Client: The target is Arabidopsis thaliana homoarginine-6-hydroxylase 2-ODD-C23.2: MVIYHRKVVFTYVRAKRFYHFLNIEMVTDFKSLLPVIDISPLLAKCDDFDMAEDAGVVEVVGKLDRACRDVGFFYVIGHGISDDLINKVKEMTHQFFELPYEEKLKIKITPTAGYRGYQRIGVNFTSGKQDMHEAIDCYREFKQGKHGDIGKVLEGPNQWPGNPQEYKDLMEKYIKLCTDLSRNILRGISLALGGSPYEFEGKMLRDPFWVMRIIGYPGVNQENVIGCGAHTDYGLLTLINQDDDKTALQVKNVDGDWIPAIPIPGSFICNIGDMLTILSNGVYQSTLHKVINNSPKYRVCVAFFYETNFEAEVEPLDIFKEKHPRKETSQVAKRVVYGQHLINKVLTTFANLVENS

The starting minibinder is: DERVKRLIELAEELLKEAEELIKNGDLEEAIKAAEWLLLEVKYLIFLARMLMEQGDLEAARRLLQLATELINLAQEIVDLALKLNPDSEEAKRLLEEVKKLIDRLEQLLEEIKN

Modelled complex:
């Protein structure tokens, strides 16, 4: 038999039925599922001066608004990043984590490496509980002295694996694409909040810092192993590229229930962070999420965190204070210095890592 | 209107920053400054169109005049970058964007006349 059903056609039919199943009149146990947003109409117009009026953009913006007001998590499809690149990122990450421990330690985190590099299984804690994962921490590189004494802690290059040999070039290409994708999604979110497309590209936001955590979760033979404890993300937007064949990510919905983020092949999972909550004047709330591992298979997750400028003092944007005013009796919205918070977290994480080695 | 005043102030700050980067000869940072200038132009155009819809044509004209100054500076940066490195893909991309923005500004300024 000719393999008549090409993988593309079969995958499309299954995805359409799965999406329909998720997004209409389901019983209450399916209303807990995350929205799937095709952002290709947004991306087609995101550089156009008239993007705000395009009917396709308006439709995507409406979906982004609903998702960000509700659960704060959604799948992104139609994002324009090739499946080949997305899969190679995970494949090369699998190859690195499969190396002997001594090889992985060649790029271990140290202060002299700018707190960039490899962390072994079991040295990370979230809220006092051990996280059963290993990781590579990467940060945006910047010129020496750019961020003063505070930024000196993170100066220096990322420590990329030399095996696989192409790892660095692949990841730097991937980071650029994730940065551009995140910026374009934020243009849609800016419109969703009632601003111009560019409200998240102002002076303190237009040269974003980024963080990447390349995470490996070892296989387990028992239920409910904590891969990563419950938390919110600190920045603006997170893009998650994870293995397709295991559900481990759980998200806390507005009813307080933990719901599974079932992997959708070829998608990113996208969520909003604490800085977006502040910038939106509280209209969009960052979402608690965790990783619970029940699988005997090794699982990879590459998380890209799109942040503010390193030096940003983050407060509600004036346009969103005007558009979405708070009651006068509400507490004054927080003003947060991003770079100081990041450095404090980096130093605390490393101190805990040393204590548990 | 208070937002308009604040945007004018921010654009003037960006002009000063871009001029300093050109004086220091850092081509990569100057190209980045040109990108930021063009981003500010896009924002000014968005606000000018909103003001035109509200009937405040004088404020819209002022924003479009500021946007024209920013484009001219960005074009100078891009022209210098291409003179120093004709193969710069970033500078080529910015040059095309400058051309599109100039056309858009001319269109909007003509609409204000009518």
């Amino acid at each position: 038999m000719v393999i008549y059903h090409r993988k593309v056609v079969f995958t499309y039919v299954r995805a359409k039925r799965f999406y329909h199943f998720l997004n209409i009149e389901m019983v209450t146990d399916f209303k807990s599922l995350l929205p799937v947003i095709d952002i290709s109409p947004l991306l087609a117009k995101c550089d156009d001066f008239d993007m705000a009026e395009d009917a396709g953009v308006v439709e995507v913006v409406g979906k982004l608004d609903r998702a960000c007001r509700d659960v704060g998590f959604f799948y992104v499809i139609g994002h324009g990043i090739s499946d080949d690149l997305i899969n190679k990122v995970k494949e090369m990450t699998h190859q690195f984590f499969e190396l002997p421990y001594e090889e992985k330690l060649k790029i271990k985190i140290t202060p002299t490496a700018g707190y960039r590099g490899y962390q072994r299984i079991g040295v990370n804690f979230t809220s006092g509980k051990q996280d059963m994962h290993e990781a590579i921490d990467c940060y945006r590189e910047f010129k020496q002295g750019k961020h003063g004494d505070i930024g000196k802690v993170l100066e220096g290059p990322n420590q990329w694996p030399g095996n696989p040999q192409e790892y660095k070039d692949l990841m730097e290409k991937y980071i650029k694409l994730c940065t551009d994708l995140s910026r374009n999604i934020l243009r849609g979110i800016s419109l969703a909040l009632g601003g111009s497309p560019y409200e998240f590209e102002g002076k303190m936001l237009r040269d974003p810092f980024w963080v990447m955590r390349i995470i490996g979760y070892p296989g387990v033979n028992q239920e409910n192993v904590i891969g990563c404890g419950a938390h919110t993300d600190y920045g603006l937007l997170t893009l998650i590229n994870q293995d397709d064949d295991k559900t481990a990510l759980q998200v806390k919905n507005v009813d307080g229930d933990w719901i599974p983020a079932i992997p959708i092949p070829g998608s990113f999972i996208c969520n909003i962070g604490d800085m977006l909550t502040i910038l939106s004047n509280g209209v969009y709330q960052s979402t608690l999420h965790k990783v619970i591992n029940n699988s005997p298979k090794y699982r990879v997750c590459v998380a890209f965190f799109y942040e503010t400028n390193f030096e940003a003092e983050v407060e509600p944007l004036d346009i969103f204070k005007e558009k979405h005013p708070r009651k006068e009796t509400s507490q004054v919205a927080k003003r947060v210095v991003y770079g100081q918070h990041l450095i404090n977290k980096v130093l605390t994480t490393f101190a805990n890592l040393v204590e548990n080695s | 209107d208070e937002r308009v005043k604040r945007l004018i102030e921010l654009a003037e700050e960006l002009l000063k920053e871009a001029e300093e980067l050109i004086k220091n000869g850092d081509l990569e940072e100057a190209i980045k400054a040109a990108e930021w200038l063009l981003l500010e132009v896009k924002y000014l155009i968005f606000l000018a169109r909103m003001l035109m819809e509200q009937g405040d044509l004088e404020a819209a004209r002022r924003l479009l005049q500021l946007a024209t100054e920013l484009i001219n500076l960005a074009q100078e940066i891009v022209d210098l970058a291409l003179k120093l490195n004709p193969d710069s893909e970033e500078a080529k991309r910015l040059l095309e964007e400058v051309k599109k923005l100039i056309d858009r500004l001319e269109q909007l300024l003509e609409e204000i006349k009518n």

Consultant: All structures and binding effects here are computed estimates, untested by experiment.

Client: What do the binder swaps Leu10 to Arg and Leu47 to Ala do to complex formation?

Consultant: It is predicted to be slightly favoured, making this mutant the baseline. In helix 1, Leu10 rests against target Lys203, whereas Arg10 finds no lasting partner. Position 47, in helix 2, has none either way, and binder Tyr43 leaves target Ser196. These lost contacts don't explain the gain.

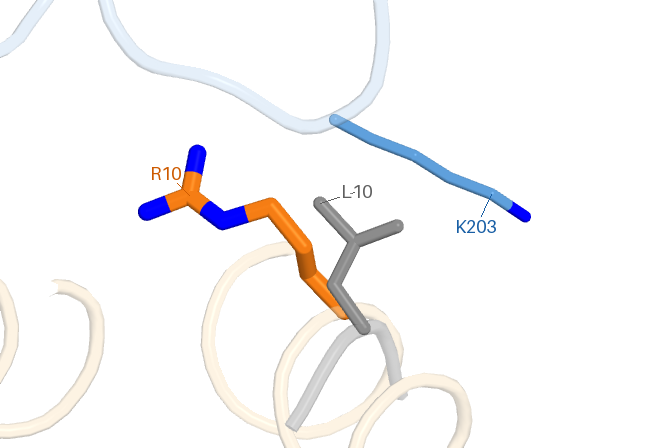
Leu10 to Arg beside target Lys203, with the old side chain gray, the new one orange and the target's residues blue. Each close-up shows one of several predicted models, with close polar atoms joined by dashes; the description keeps to bonds found in a majority of the models.

Client: Do Arg10 to Leu, Ala33 to Leu and Ala47 to Met tighten or loosen the complex?

Consultant: Neither; modelled binding is about the same, so the baseline stays. Leu10 and Tyr43 regain target Lys203 and Ser196, while positions 33 and 47 remain unengaged. Binder Lys32 gains a salt bridge to target Asp207 as binder Glu17 loses one to target Arg206, perhaps an even trade.

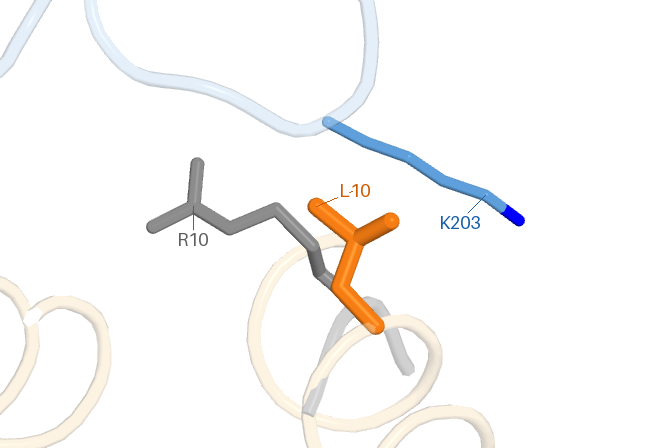
Arg10 to Leu, shown with target Lys203.

Client: True or false: Arg10 to Leu, Ala30 to Leu and Ala47 to Leu would impair recognition.

Consultant: True, predicted recognition slips slightly, and the baseline holds. The contacts with target Lys203 and Ser196 return, but neither Leu47 nor Leu30, also in helix 2, engages the target. This is simply the starting design plus Leu30, suggesting that swap does little alone.

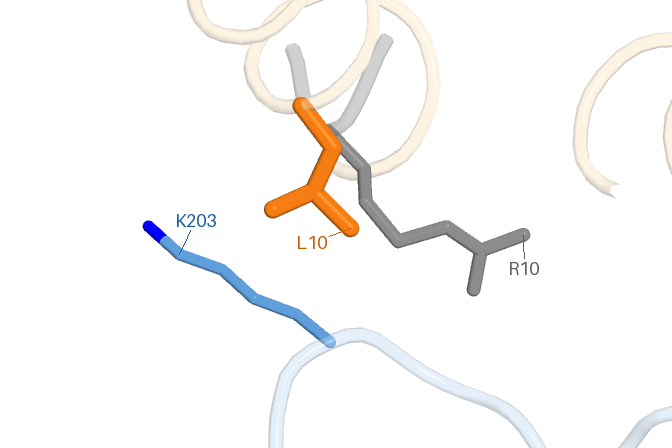
Target Lys203 near the Arg10 to Leu swap.

Client: Do Arg10 to Ala, Ala30 to Leu and Ala47 to Glu strengthen the binder's hold?

Consultant: Yes, predicted binding is far stronger, and this becomes the baseline. Ala10 and Leu30 have no regular target partner, and Glu47 lies near target Glu199, normally a repulsive pairing. The benefit may be indirect: binder Arg3 forms a salt bridge with that glutamate, binder Glu13 and Tyr43 settle against target Lys203 and Ser196, and binder Lys32 escapes the like charge of target Lys146. No single swap can take the credit.

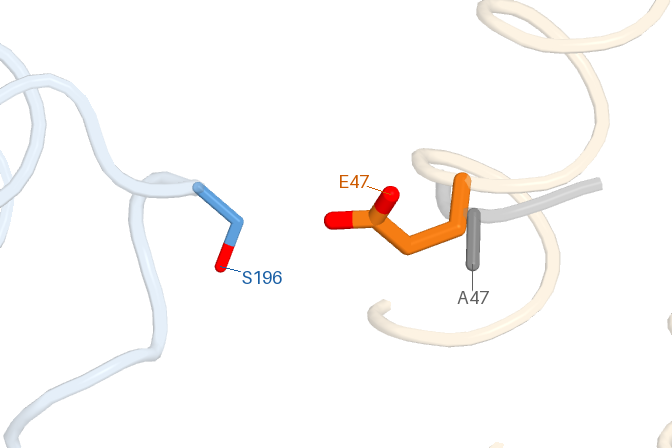
Ala47 to Glu, shown with target Ser196.

Client: Would a mutant with Ala10 to Phe, Leu30 to Ala and Glu47 to Leu outcompete the baseline?

Consultant: No, it is expected to lose by a wide margin. Phe10 reaches target Lys203, but binder Glu13 stops leaning on that lysine, and binder Arg3 switches from target Glu199 to Glu322. Leu47 removes a like-charge pairing without adding a contact. Positions 30 and 47 both revert to their starting residues, so Phe10 can't be singled out.

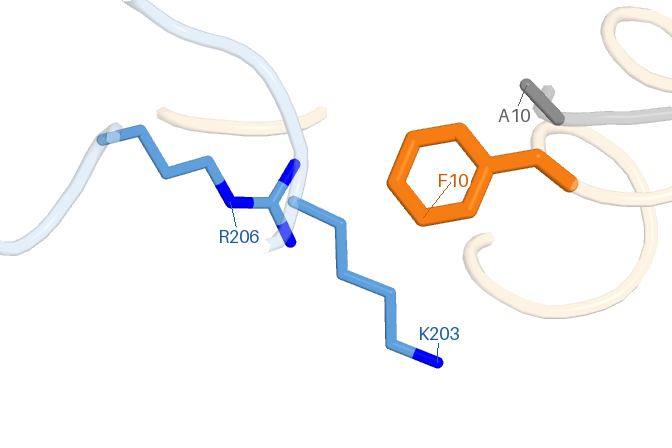
Ala10 to Phe, with target Lys203 and Arg206.

Client: How does Trp36 to Asp affect complex formation?

Consultant: It is predicted to be disfavoured, so Trp36 stays. This helix 2 ring lies across target Arg206 and Asp207, while aspartate reaches only the arginine. Binder Glu40 gains a salt bridge to that arginine, but binder Glu13 and Asp26 lose theirs to target Lys203 and Lys143. A broad aromatic face seems to suit this target loop better than a small acid.

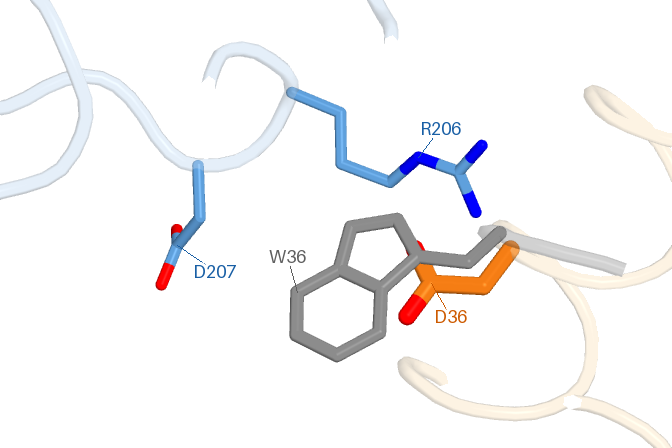
Trp36 to Asp, with target Arg206 and Asp207.

Client: Is the complex tighter or looser with Ala10 to Arg, Glu40 to Asp and Ile45 to Phe?

Consultant: The modelled complex is about as tight, so none is kept. Arg10 hydrogen bonds to the backbone of target Glu201. In helix 2, Asp40 adds a salt bridge to target Arg206, and Phe45 presses against target Phe49, which isoleucine only grazes. Repulsion between binder Arg10 and target Arg206 may offset these additions.

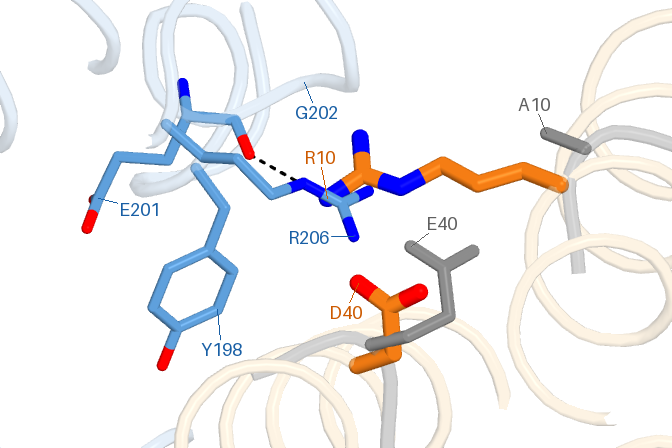
Ala10 to Arg and Glu40 to Asp, with target Tyr198, Glu201, Gly202 and Arg206.

Client: True or false: Ala10 to Trp, Leu30 to Ala and Glu47 to Leu would impair recognition.

Consultant: True, predicted recognition is far poorer, and the baseline stands. Trp10 covers target Gly202 and Lys203, but binder Glu13 no longer rests on that lysine, and binder Asp26 loses target Lys143. Both mutants with an aromatic residue at 10 also give up Leu30 and Glu47, so either the bulk or those reversions could be responsible.

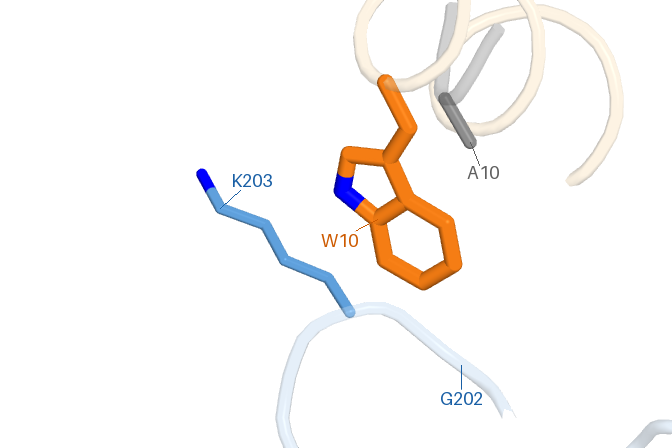
Ala10 to Trp, with target Gly202 and Lys203.

Client: Do Val4 to Leu and Leu101 to Ala strengthen binding?

Consultant: Yes, computed binding is stronger, and both join the baseline. Position 4, in helix 1, has no persistent target contact with either residue. Position 101, in helix 4, touches target Phe49 before and after, and binder Lys42 now meets that ring too. The smaller alanine may let the surfaces fit more closely.

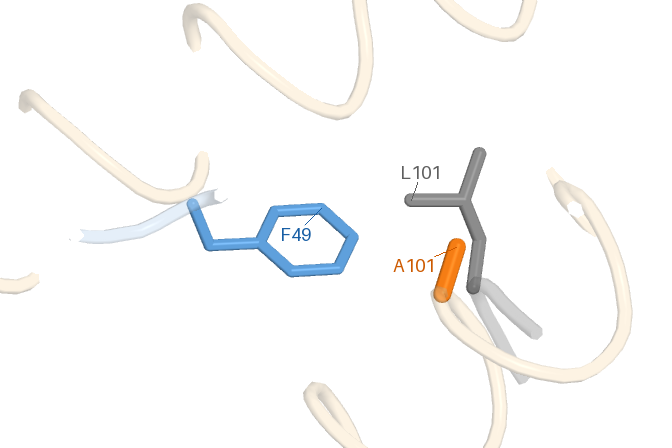
Leu101 to Ala, shown with target Phe49.

Client: Would Leu4 to Val with Glu47 to Tyr outcompete the baseline?

Consultant: Plausibly not; they are predicted to be evenly matched, so the baseline remains. Tyr47 replaces the like-charge pairing with a hydrogen bond to target Glu199 and sits against target Ser196, while Val4 stays unengaged. The chemistry looks more suitable, yet brings no clear gain.

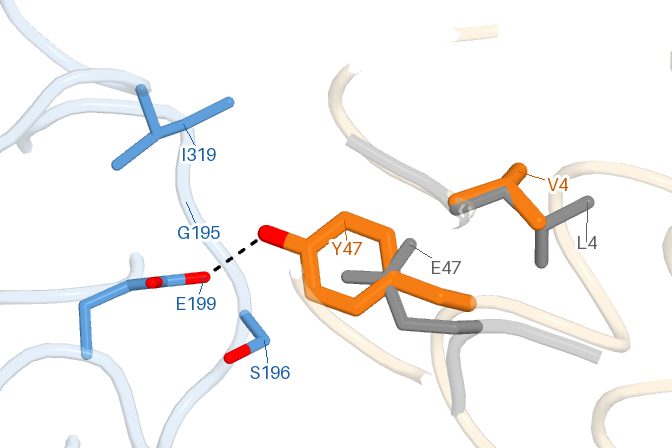
Glu47 to Tyr and Leu4 to Val, with target Gly195, Ser196, Glu199 and Ile319.

Client: What does Leu4 to Val alone do to complex formation?

Consultant: It is predicted to leave it essentially unaffected, and Leu4 stays. Neither residue holds the target, though binder Arg6 now leans on target Asp318. This points to Ala101 as the source of the earlier gain.

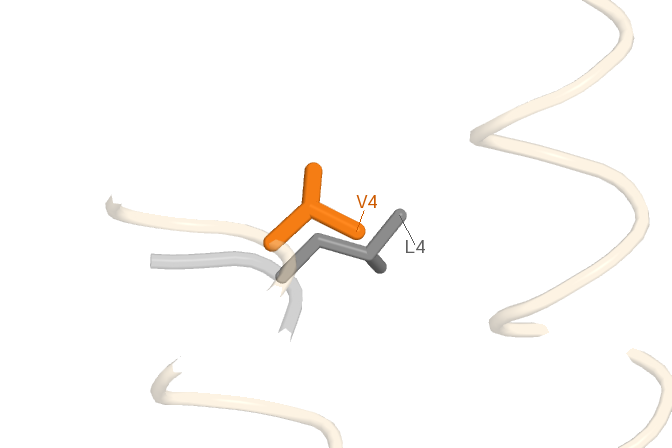
Leu4 to Val, with no target residue near enough to draw.

Client: Do Glu47 to Tyr and Ala59 to Gly tighten or loosen the complex?

Consultant: Neither, in the model, so the baseline is unchanged. Tyr47 again engages target Ser196 and Glu199, while position 59, in helix 3, has no partner on the target. Binder Lys32 gains a salt bridge to target Asp207 but approaches target Lys146, effects that may cancel.

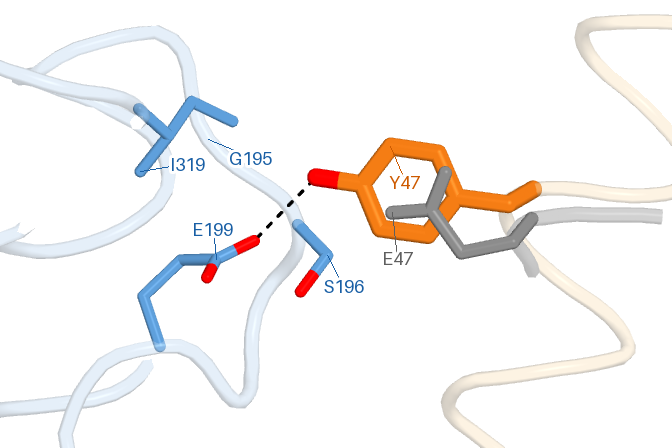
Glu47 to Tyr, with target Gly195, Ser196, Glu199 and Ile319.

Client: True or false: Asp26 to Glu and Arg104 to Ala would impair recognition.

Consultant: Probably true, though the prediction is uncertain; neither is kept. In a binder loop, Glu26 loses aspartate's salt bridge to target Lys143 despite having the same charge. In helix 4, Ala104 still touches target Phe49 but cannot pair with target Asp50, which binder Arg49 also releases. Either swap could be costly.

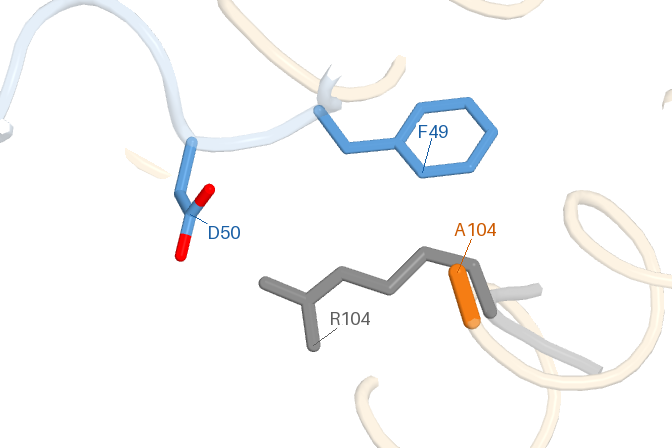
Arg104 to Ala, with target Phe49 and Asp50.

Client: Would Ala10 to Arg, Leu39 to Ile and Glu47 to Tyr together outcompete the baseline?

Consultant: Yes, this mutant is expected to win, and it becomes the baseline. Where alanine has no partner, Arg10 hydrogen bonds to the backbone of target Tyr198 and Glu201 and lies against Gly202, though near the target's positive Arg206. Ile39, in helix 2, keeps leucine's contacts with target Tyr198 and Glu201. Tyr47 hydrogen bonds to target Glu199 and the backbone of Ser196. Arg10 and Tyr47 each appear in earlier neutral mutants, so Ile39 or the combination may matter.

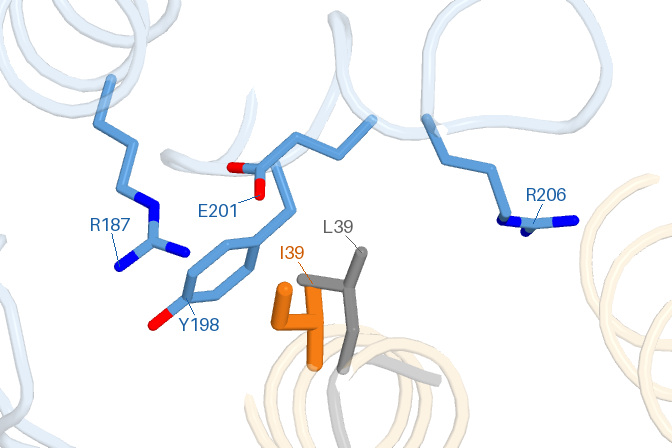
Leu39 to Ile, with target Arg187, Tyr198, Glu201 and Arg206.

Client: Which design is best overall?

Consultant: That one, with a confidently modelled interface and far better predicted binding than the start. It carries Val4 to Leu, Leu10 to Arg, Ala30 to Leu, Leu39 to Ile, Leu47 to Tyr and Leu101 to Ala.

Its sequence is: DERLKRLIERAEELLKEAEELIKNGDLEELIKAAEWLLIEVKYLIFYARMLMEQGDLEAARRLLQLATELINLAQEIVDLALKLNPDSEEAKRLLEEVKKAIDRLEQLLEEIKN

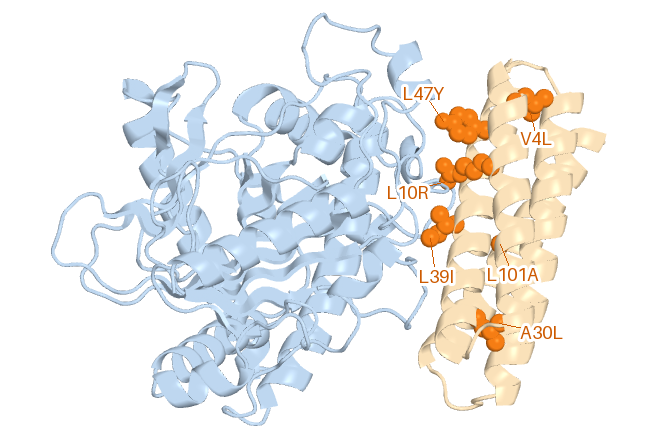
The final complex, with the target pale blue, the binder pale orange and side chains that differ from the start as orange spheres.

Client: What does this target want from a binder?

Consultant: The predictions favour aromatic and hydrophobic side chains along helix 2: Trp36 against target Arg206 and Asp207, Ile39 and Tyr43 against target Tyr198, and Phe46 against target Ser196 and Pro197. Beside target Phe49, they prefer a small alanine at binder position 101. Hydrogen bond donors at 10 and 47, arginine and tyrosine, are favoured together with Ile39.

Around that core, the models pair opposite charges: binder Glu13, Asp26 and Glu40 with target Lys203, Lys143 and Arg206, and binder Arg49 and Arg104 with target Asp50. They argue against aspartate at 36, against an aromatic residue at 10 combined with Ala30 and Leu47, and probably against giving up the salt bridges at 26 and 104 together. Extra contacts alone often leave predicted binding where it is.